# Nanobody mutations at the surface of a Janibacter esterase

The target was pimeloyl-ACP methyl ester carboxylesterase from Janibacter.

Target sequence: MTDDLTRPVALIGTDPGTPPPGMTTITVSGDDRDQSADSAAVQLAEAAHVVAIGADAPGALSLAARHVEHVVSLVLVDPDVRLDDPVHLTTMDAVTVPTLVIASAPTPDHPVEEAQSIAGGIDNGVFVIIDGSEAPTLVNRPASVIEWASAFMSIAEGLAEARNDLITTVDKS

Starting nanobody binder, numbered sequentially along the chain: QVQLVESGGGLVQVGGSLRLSCVVSGSISSKNIMGWYRQAPGKRREMVADILSNGRTGYAGSVKGRFTISRDNAKKTSYLQMNNVKPEDTGVYYCRLLAYGIYWGQGTQVTVSS

In silico complex, binder last:
């Protein structure tokens, strides 16, 4: 990850695997995205940059929307979110933290409309295409994902200087 | 105190080009994100392009290869070069700044005619 970040970076998921260097994993539990978000919030000792991949994206979105004091920024890699469900749209409307969406495009014609729509549905959303790559993007282009995420998180930390709601270790005691 | 003013919109023929500019006034952090969004009548506002203060860029799939975002940090200005425009590019284009909060410009109309 980046050595100049002052906040932890958490990869959250139901089976997140081995994280990239500089991230720690948080294994979430629960039957739906809101329970997964509650599980993640309990485990976050302090506010963090949150990373989620694929099907873990709805839980991370719920975490950012419902537990905003735990989230400095949100990074979604290859997010799998059903945009035809009004609950997902309501959740995205509630996300206020800086949010980066990363997707692969193996060719210029590759459809990325779902990932673009997720980023566009979030007020502070940013969308990045990594050209010549295929999903899973973190597996196939880890350096590119890390470069984008670290640059974004650095900016998000500067933005977070105005926030006084972020959880610290004292608040979780 | 932070204000964003767009310029460069107007009427353009299909296949033509337009260049939009957004000038930021007021004091902003050196680490920020500038972007362009658009809204067609009856649709939600959608992202077009973003550019980080370090120069990294992101694009909506519908504009990739046709539009280019750039910025001049000394002038606090972002640019959207729109090439090979299509009728679906018609809408109001808003610049956005992510720096301590969300700041939006008032919008500039782009109309693509056949």
């Amino acid at each position: 990850m980046t050595d100049d970040l002052t906040r932890p970076v958490a990869l959250i998921g139901t089976d997140p695997g081995t994280p990239p260097p500089g991230m720690t994993t948080i294994t979430v539990s629960g039957d739906d995205r809101d329970q997964s978000a509650d599980s993640a919030a309990v485990q976050l000792a302090e506010a963090a940059h949150v990373v989620a991949i694929g099907a873990d994206a709805p839980g991370a979105l719920s975490l950012a929307a419902r537990h905003v004091e735990h989230v400095v920024s949100l990074v979604l890699v290859d997010p799998d979110v059903r945009l035809d469900d009004p609950v997902h749209l309501t959740t995205m409307d509630a996300v206020t933290v800086p949010t980066l969406v990363i997707a692969s495009a193996p060719t210029p014609d590759h459809p990325v409309e779902e990932a673009q729509s997720i980023a566009g549905g979030i007020d502070n959303g940013v969308f990045v295409i990594i050209d010549g790559s295929e999903a899973p993007t973190l597996v196939n282009r880890p350096a590119s994902v890390i470069e984008w995420a670290s640059a974004f998180m650095s900016i998000a930390e500067g933005l977070a200087e105005a926030r006084n709601d972020l959880i610290t270790t004292v608040d979780k005691s | 105190q932070v204000q964003l003013v767009e310029s460069g919109g107007g009427l353009v023929q299909v296949g033509g080009s337009l260049r939009l500019s957004c000038v930021v006034s007021g004091s902003i952090s050196s680490k920020n994100i500038m972007g362009w969004y658009r809204q067609a009548p009856g649709k939600r506002r959608e992202m077009v392009a973003d550019i980080l203060s370090n120069g990294r860029t992101g694009y909506a799939g519908s504009v990739k290869g046709r539009f280019t975002i750039s910025r001049d940090n000394a002038k606090k200005t972002s640019y959207l070069q729109m090439n090979n425009v299509k009728p679906e590019d018609t809408g109001v284009y808003y610049c956005r700044l992510l720096a301590y909060g969300i700041y939006w410009g008032q919008g500039t109309q782009v109309t693509v005619s056949s």

All structures and binding changes described here came from a prediction model and its scoring of the interface, not from laboratory measurements.

## CDR3 and CDR2 along the target's loop and strand

Round 1 introduced I102N in the binder's CDR3 and gave a predicted gain. Ile102 had rested against the target's loop residues Asp123 and Asn124, whereas Asn102 formed a hydrogen bond to the Asp123 backbone. A small amide probably suited this polar loop better than a hydrocarbon side chain. Elsewhere, binder Tyr100 came into contact with target Leu159, and the salt bridge from binder Arg44 to target Asp93 disappeared. The mutation was carried forward.

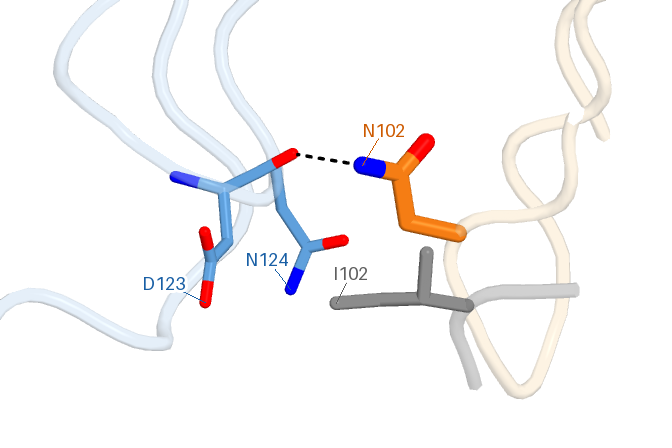
I102N beside target Asp123 and Asn124, with the old side chain in gray, the new one in orange and target residues in blue. In every panel, a dashed line is a polar contact in that particular model; the description keeps to bonds found in a majority of the models.

Round 2 added D50E in CDR2, and the predicted gain was large. Asp50 had only grazed Val126 and Phe127 on the target's strand. Glu50, with the same charge and one more methylene group, extended that light contact to Val128. The variant also showed a backbone hydrogen bond from binder Met47 to target Gln116, as the starting design had. The extra reach may have helped seat the binder along the strand, although such small contact changes did not fully explain the size of the effect. The design with Asn102 and Glu50 became the best so far.

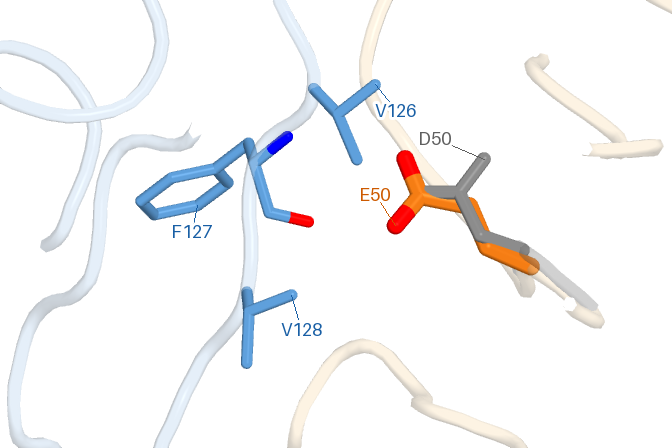
D50E with target Val126, Phe127 and Val128.

In round 3, the CDR2 mutation Y59W was inferior by the score to the best design so far. Both tyrosine and tryptophan made only marginal contact with target Ile129, so the larger ring added no packing. The contacts did not account for the loss, and Tyr59 was retained.

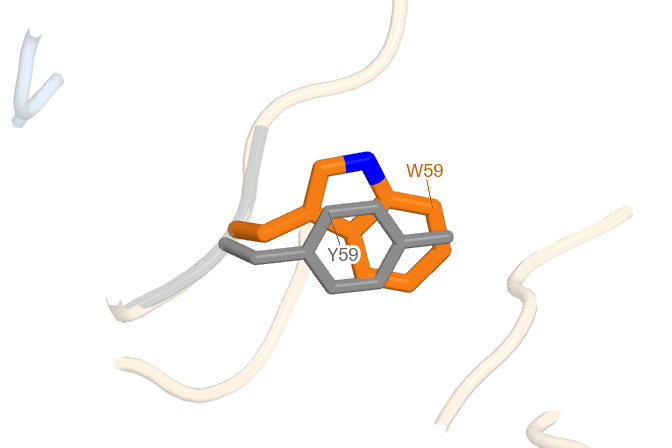
Y59W, with no target residue near enough to be drawn.

Round 4 tested R96S in CDR3, which produced a large predicted loss. Arg96 had donated hydrogen bonds to the target backbone at Asp123 and Gly125, where the loop runs into the strand. Ser96 had no consistent contact with the target. Serine can also donate a hydrogen bond, but it was probably too short to reach the carbonyl groups available to arginine. The mutation was discarded.

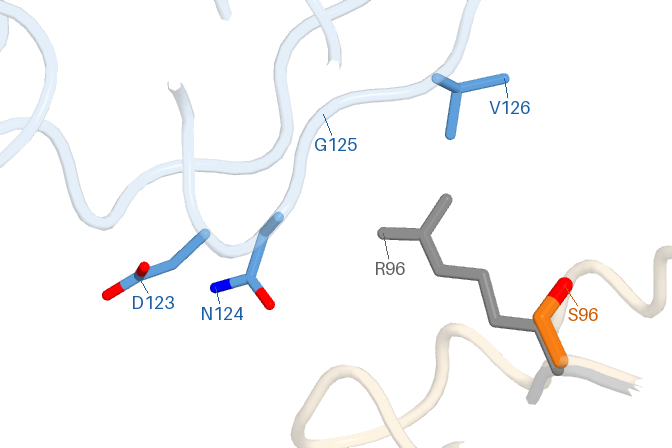
R96S with target Asp123, Asn124, Gly125 and Val126.

G58S, in CDR2, left predicted binding essentially unchanged in round 5. Gly58 had lain at the margin of target Trp148, while Ser58 packed against that ring and hydrogen bonded to the backbone of target Ile129. Binder Lys31 gained a salt bridge with target Asp4, and binder Leu98 gained packing against target Phe152 and Ile155. However, Lys31 lost its hydrogen bond to the target's Ser154 backbone and its packing on Ile155, and binder Ile33 lost its packing on Phe152. These exchanges may have cancelled out, and Gly58 was kept.

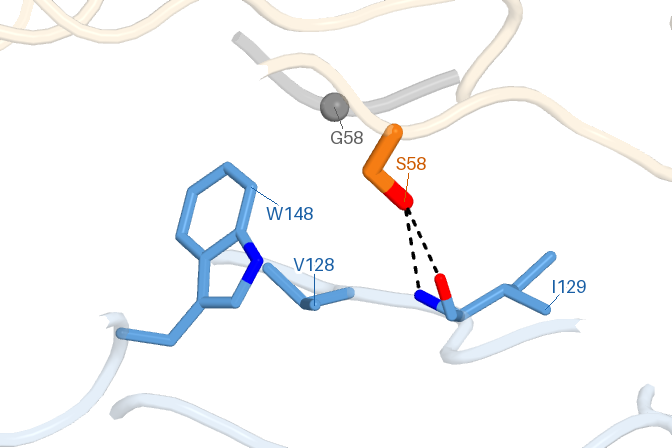
G58S with target Val128, Ile129 and Trp148.

## Position 34 and the loop and strand contacts

Round 6 placed M34R in CDR1 and was far inferior by the score. Met34 had made no stable contact with the target, and the arginine variant could not be positioned on the target with confidence. Methionine at this position usually points into a nanobody's hydrophobic core, so a buried charge may have disturbed the structure supporting the binding loops. This remained an inference, since no reliable contacts were available. Met34 stayed.

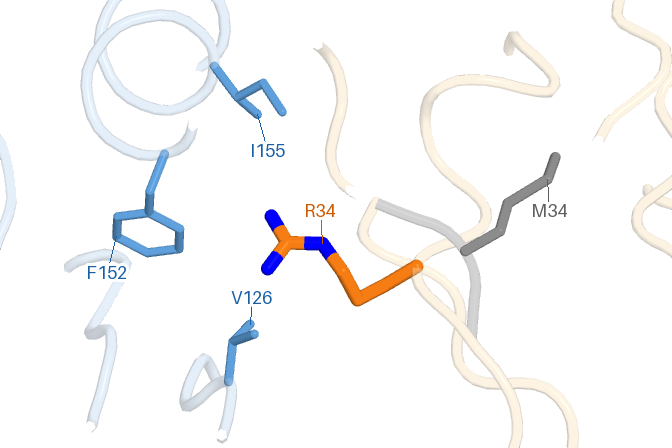
M34R, with the variant overlaid on the earlier design's pose, near target Val126, Phe152 and Ile155.

Round 7 returned to CDR3 with N102H, resulting in a large predicted loss. His102 lay against target Asp123 and formed a hydrogen bond from its own backbone to target Asn124, but it lacked the bond that Asn102 had made to the Asp123 backbone. Polarity alone thus appeared insufficient, perhaps because the bulkier ring could not place a donor where the amide had. The mutation was not adopted.

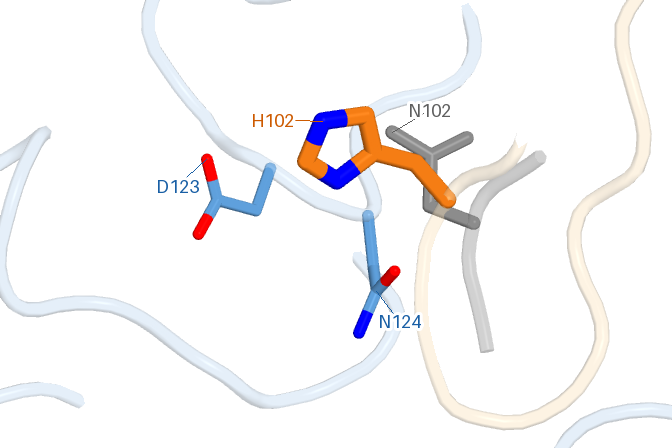
N102H with target Asp123 and Asn124.

In round 8, E50H in CDR2 was also far inferior by the score. Glu50 had lightly touched target Val126, Phe127 and Val128, but the histidine variant yielded no dependable binding orientation, so its contacts could not be compared. Histidine removed the negative charge and replaced a flexible chain with a ring. Taken with the earlier aspartate, this suggested that both length and chemistry mattered at position 50, where glutamate was retained.

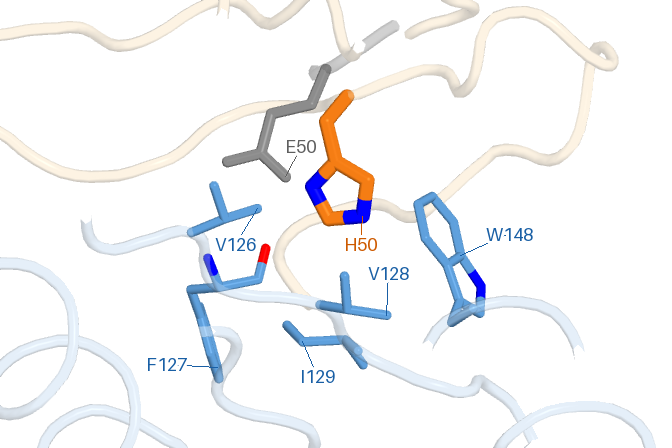
E50H with target Val126, Phe127, Val128, Ile129 and Trp148.

Round 9 examined N102K in CDR3 and gave a predicted loss, smaller than that with histidine. Lys102 formed a salt bridge with target Asp123 in place of the hydrogen bond to its backbone, and binder Tyr100 lost contact with target Ala162. Salt bridges exposed to water often contribute little, which may explain why matching the charge did not compensate. Of the four residues compared here, only asparagine bonded to the Asp123 backbone, and it remained in the design.

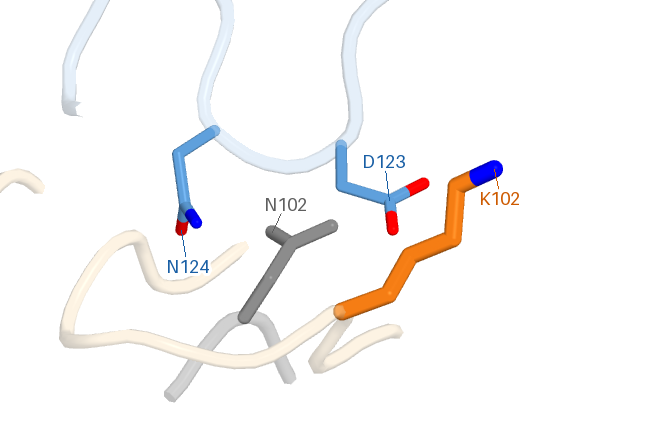
N102K with target Asp123 and Asn124.

Y59L, the CDR2 mutation of round 10, was inferior by the score. Like tyrosine, leucine scarcely reached target Ile129. Binder Glu50 gained a hydrogen bond to the backbone of target Phe127, while the bond between the Met47 backbone and target Gln116 was lost. Since both a larger and a smaller replacement fared worse without changing the local contact, Tyr59 may have acted indirectly by supporting the binder's own surface. It was left in place.

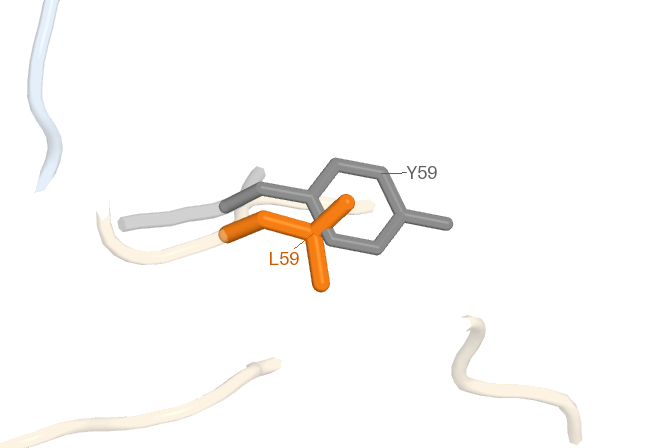
Y59L, with no target residue within drawing distance.

## CDR2 and CDR1 against the target's helix

Round 11 shortened a CDR2 side chain with L52V, at the cost of a large predicted loss. Leu52 had covered Trp148, Ala151 and Ile155 along one face of a target helix, whereas Val52 reached only Trp148. Binder Lys31 also lost its hydrogen bond to the target's Ser154 backbone, and binder Tyr100 no longer packed against target Leu159 or Ala162. Valine was still hydrophobic but apparently too short to span this nonpolar patch, and the fit may have loosened further along the helix. Leu52 was kept.

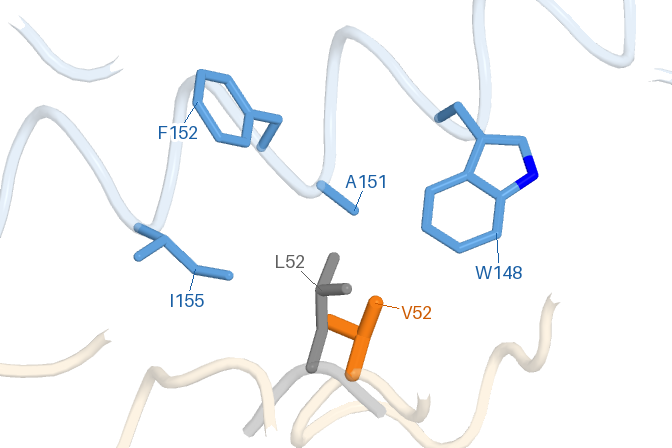
L52V with target Trp148, Ala151, Phe152 and Ile155.

In round 12, N54Y in CDR2 proved far inferior by the score. Asn54 and Tyr54 each just brushed target Ala151, so the aromatic ring found no new surface. Binder Leu98 gained contact with target Leu159, but the same Lys31 and Tyr100 contacts were lost as in round 11. Asparagine often stabilizes tight turns, and replacing it may have altered the shape of CDR2, although the contacts did not establish this. The mutation was dropped.

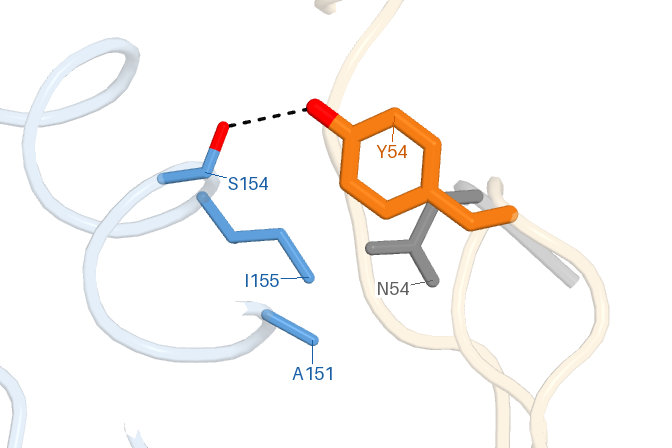
N54Y with target Ala151, Ser154 and Ile155.

Round 13 made the CDR1 mutation N32D and led to a large predicted loss. Both side chains were barely in contact with target Ile155, and the only contact lost was between binder Tyr100 and target Leu159. That left the size of the effect unexplained. Because the two residues have nearly the same shape, the added charge near a nonpolar surface or the removal of the amide's hydrogen bond donor was a plausible cause. Asn32 was retained.

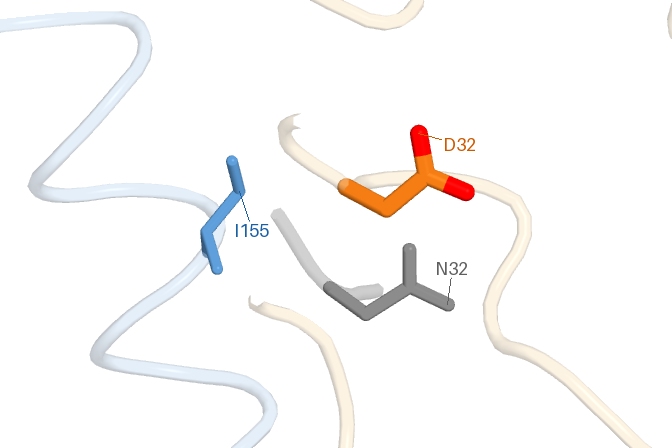
N32D beside target Ile155.

## The loop backbone and the strand–helix surface

Round 14 reversed a charge in CDR3 with R96E, which was far inferior by the score. Glu96 merely grazed target Gly125 and made neither of arginine's hydrogen bonds to the Asp123 and Gly125 backbone. Binder Tyr100 again lost its packing on target Leu159. A carboxylate cannot donate to backbone carbonyls and may also have been repelled by Asp123. Together with the serine result, this pointed to a need for both reach and hydrogen bond donors, so Arg96 stayed.

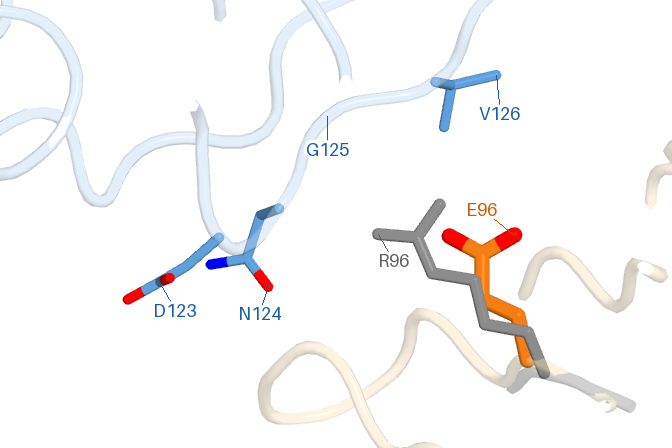
R96E with target Asp123, Asn124, Gly125 and Val126.

Round 15 tested I33L in CDR1 and gave a predicted gain. Ile33 had packed against target Phe152 and Ile155, while Leu33 made only light contacts with target Val126, Trp148 and Ile155. Binder Leu98 gained packing on target Ile155 and Leu159. Binder Lys31 gave up its hydrogen bonds to target Ser154 and its packing on Ile155, and formed a salt bridge with target Asp4. Leucine's different branching may have let Leu98 settle against the helix. A similar rearrangement had brought no benefit in round 5, however, so the explanation was tentative. The mutation was carried forward.

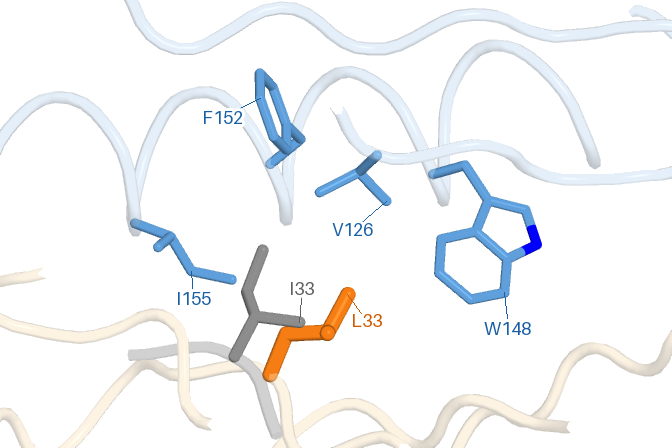
I33L with target Val126, Trp148, Phe152 and Ile155.

## The resulting interface

The best design overall combined I102N, D50E and I33L. It was far superior to the starting design by the score, and its interface was predicted with confidence.

Final binder sequence: QVQLVESGGGLVQVGGSLRLSCVVSGSISSKNLMGWYRQAPGKRREMVAEILSNGRTGYAGSVKGRFTISRDNAKKTSYLQMNNVKPEDTGVYYCRLLAYGNYWGQGTQVTVSS

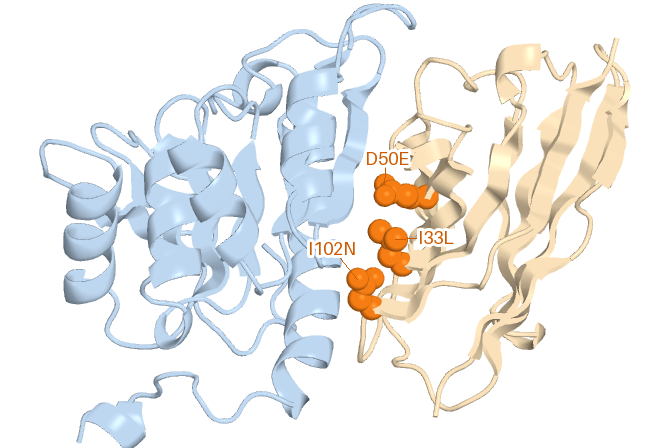
The whole final complex, with the target in pale blue, the binder in pale orange and the side chains that differ from the start as orange spheres.

At the target's loop, the predictions favored binder side chains that donate hydrogen bonds to the backbone. Arg96 provided the reach to bond with target Gly125, and the compact Asn102 bonded with target Asp123 and Asn124. Along the adjoining strand, they favored glutamate at binder position 50 over aspartate or histidine.

On the target's helix, the predictions favored hydrophobic side chains of suitable length and shape: Leu52 against target Trp148 and Ala151, and leucine rather than isoleucine at binder position 33. Binder Leu98 covered target Phe152, Ile155 and Leu159, with binder Tyr100 against Gly158. Binder Met47 packed on target Phe127 and Ile129, and salt bridges linked binder Lys31, Arg56 and Lys64 to target Asp4, Glu147 and Asp131, respectively. These supporting residues were never mutated, so their individual importance remained untested.

The predictions argued against a short or acidic residue at binder position 96, isoleucine, histidine or lysine at 102, and a shorter side chain at 52. They also favored keeping Asn32, Met34, Asn54 and Tyr59, where every replacement tried lowered predicted binding even though these residues made little or no contact with the target.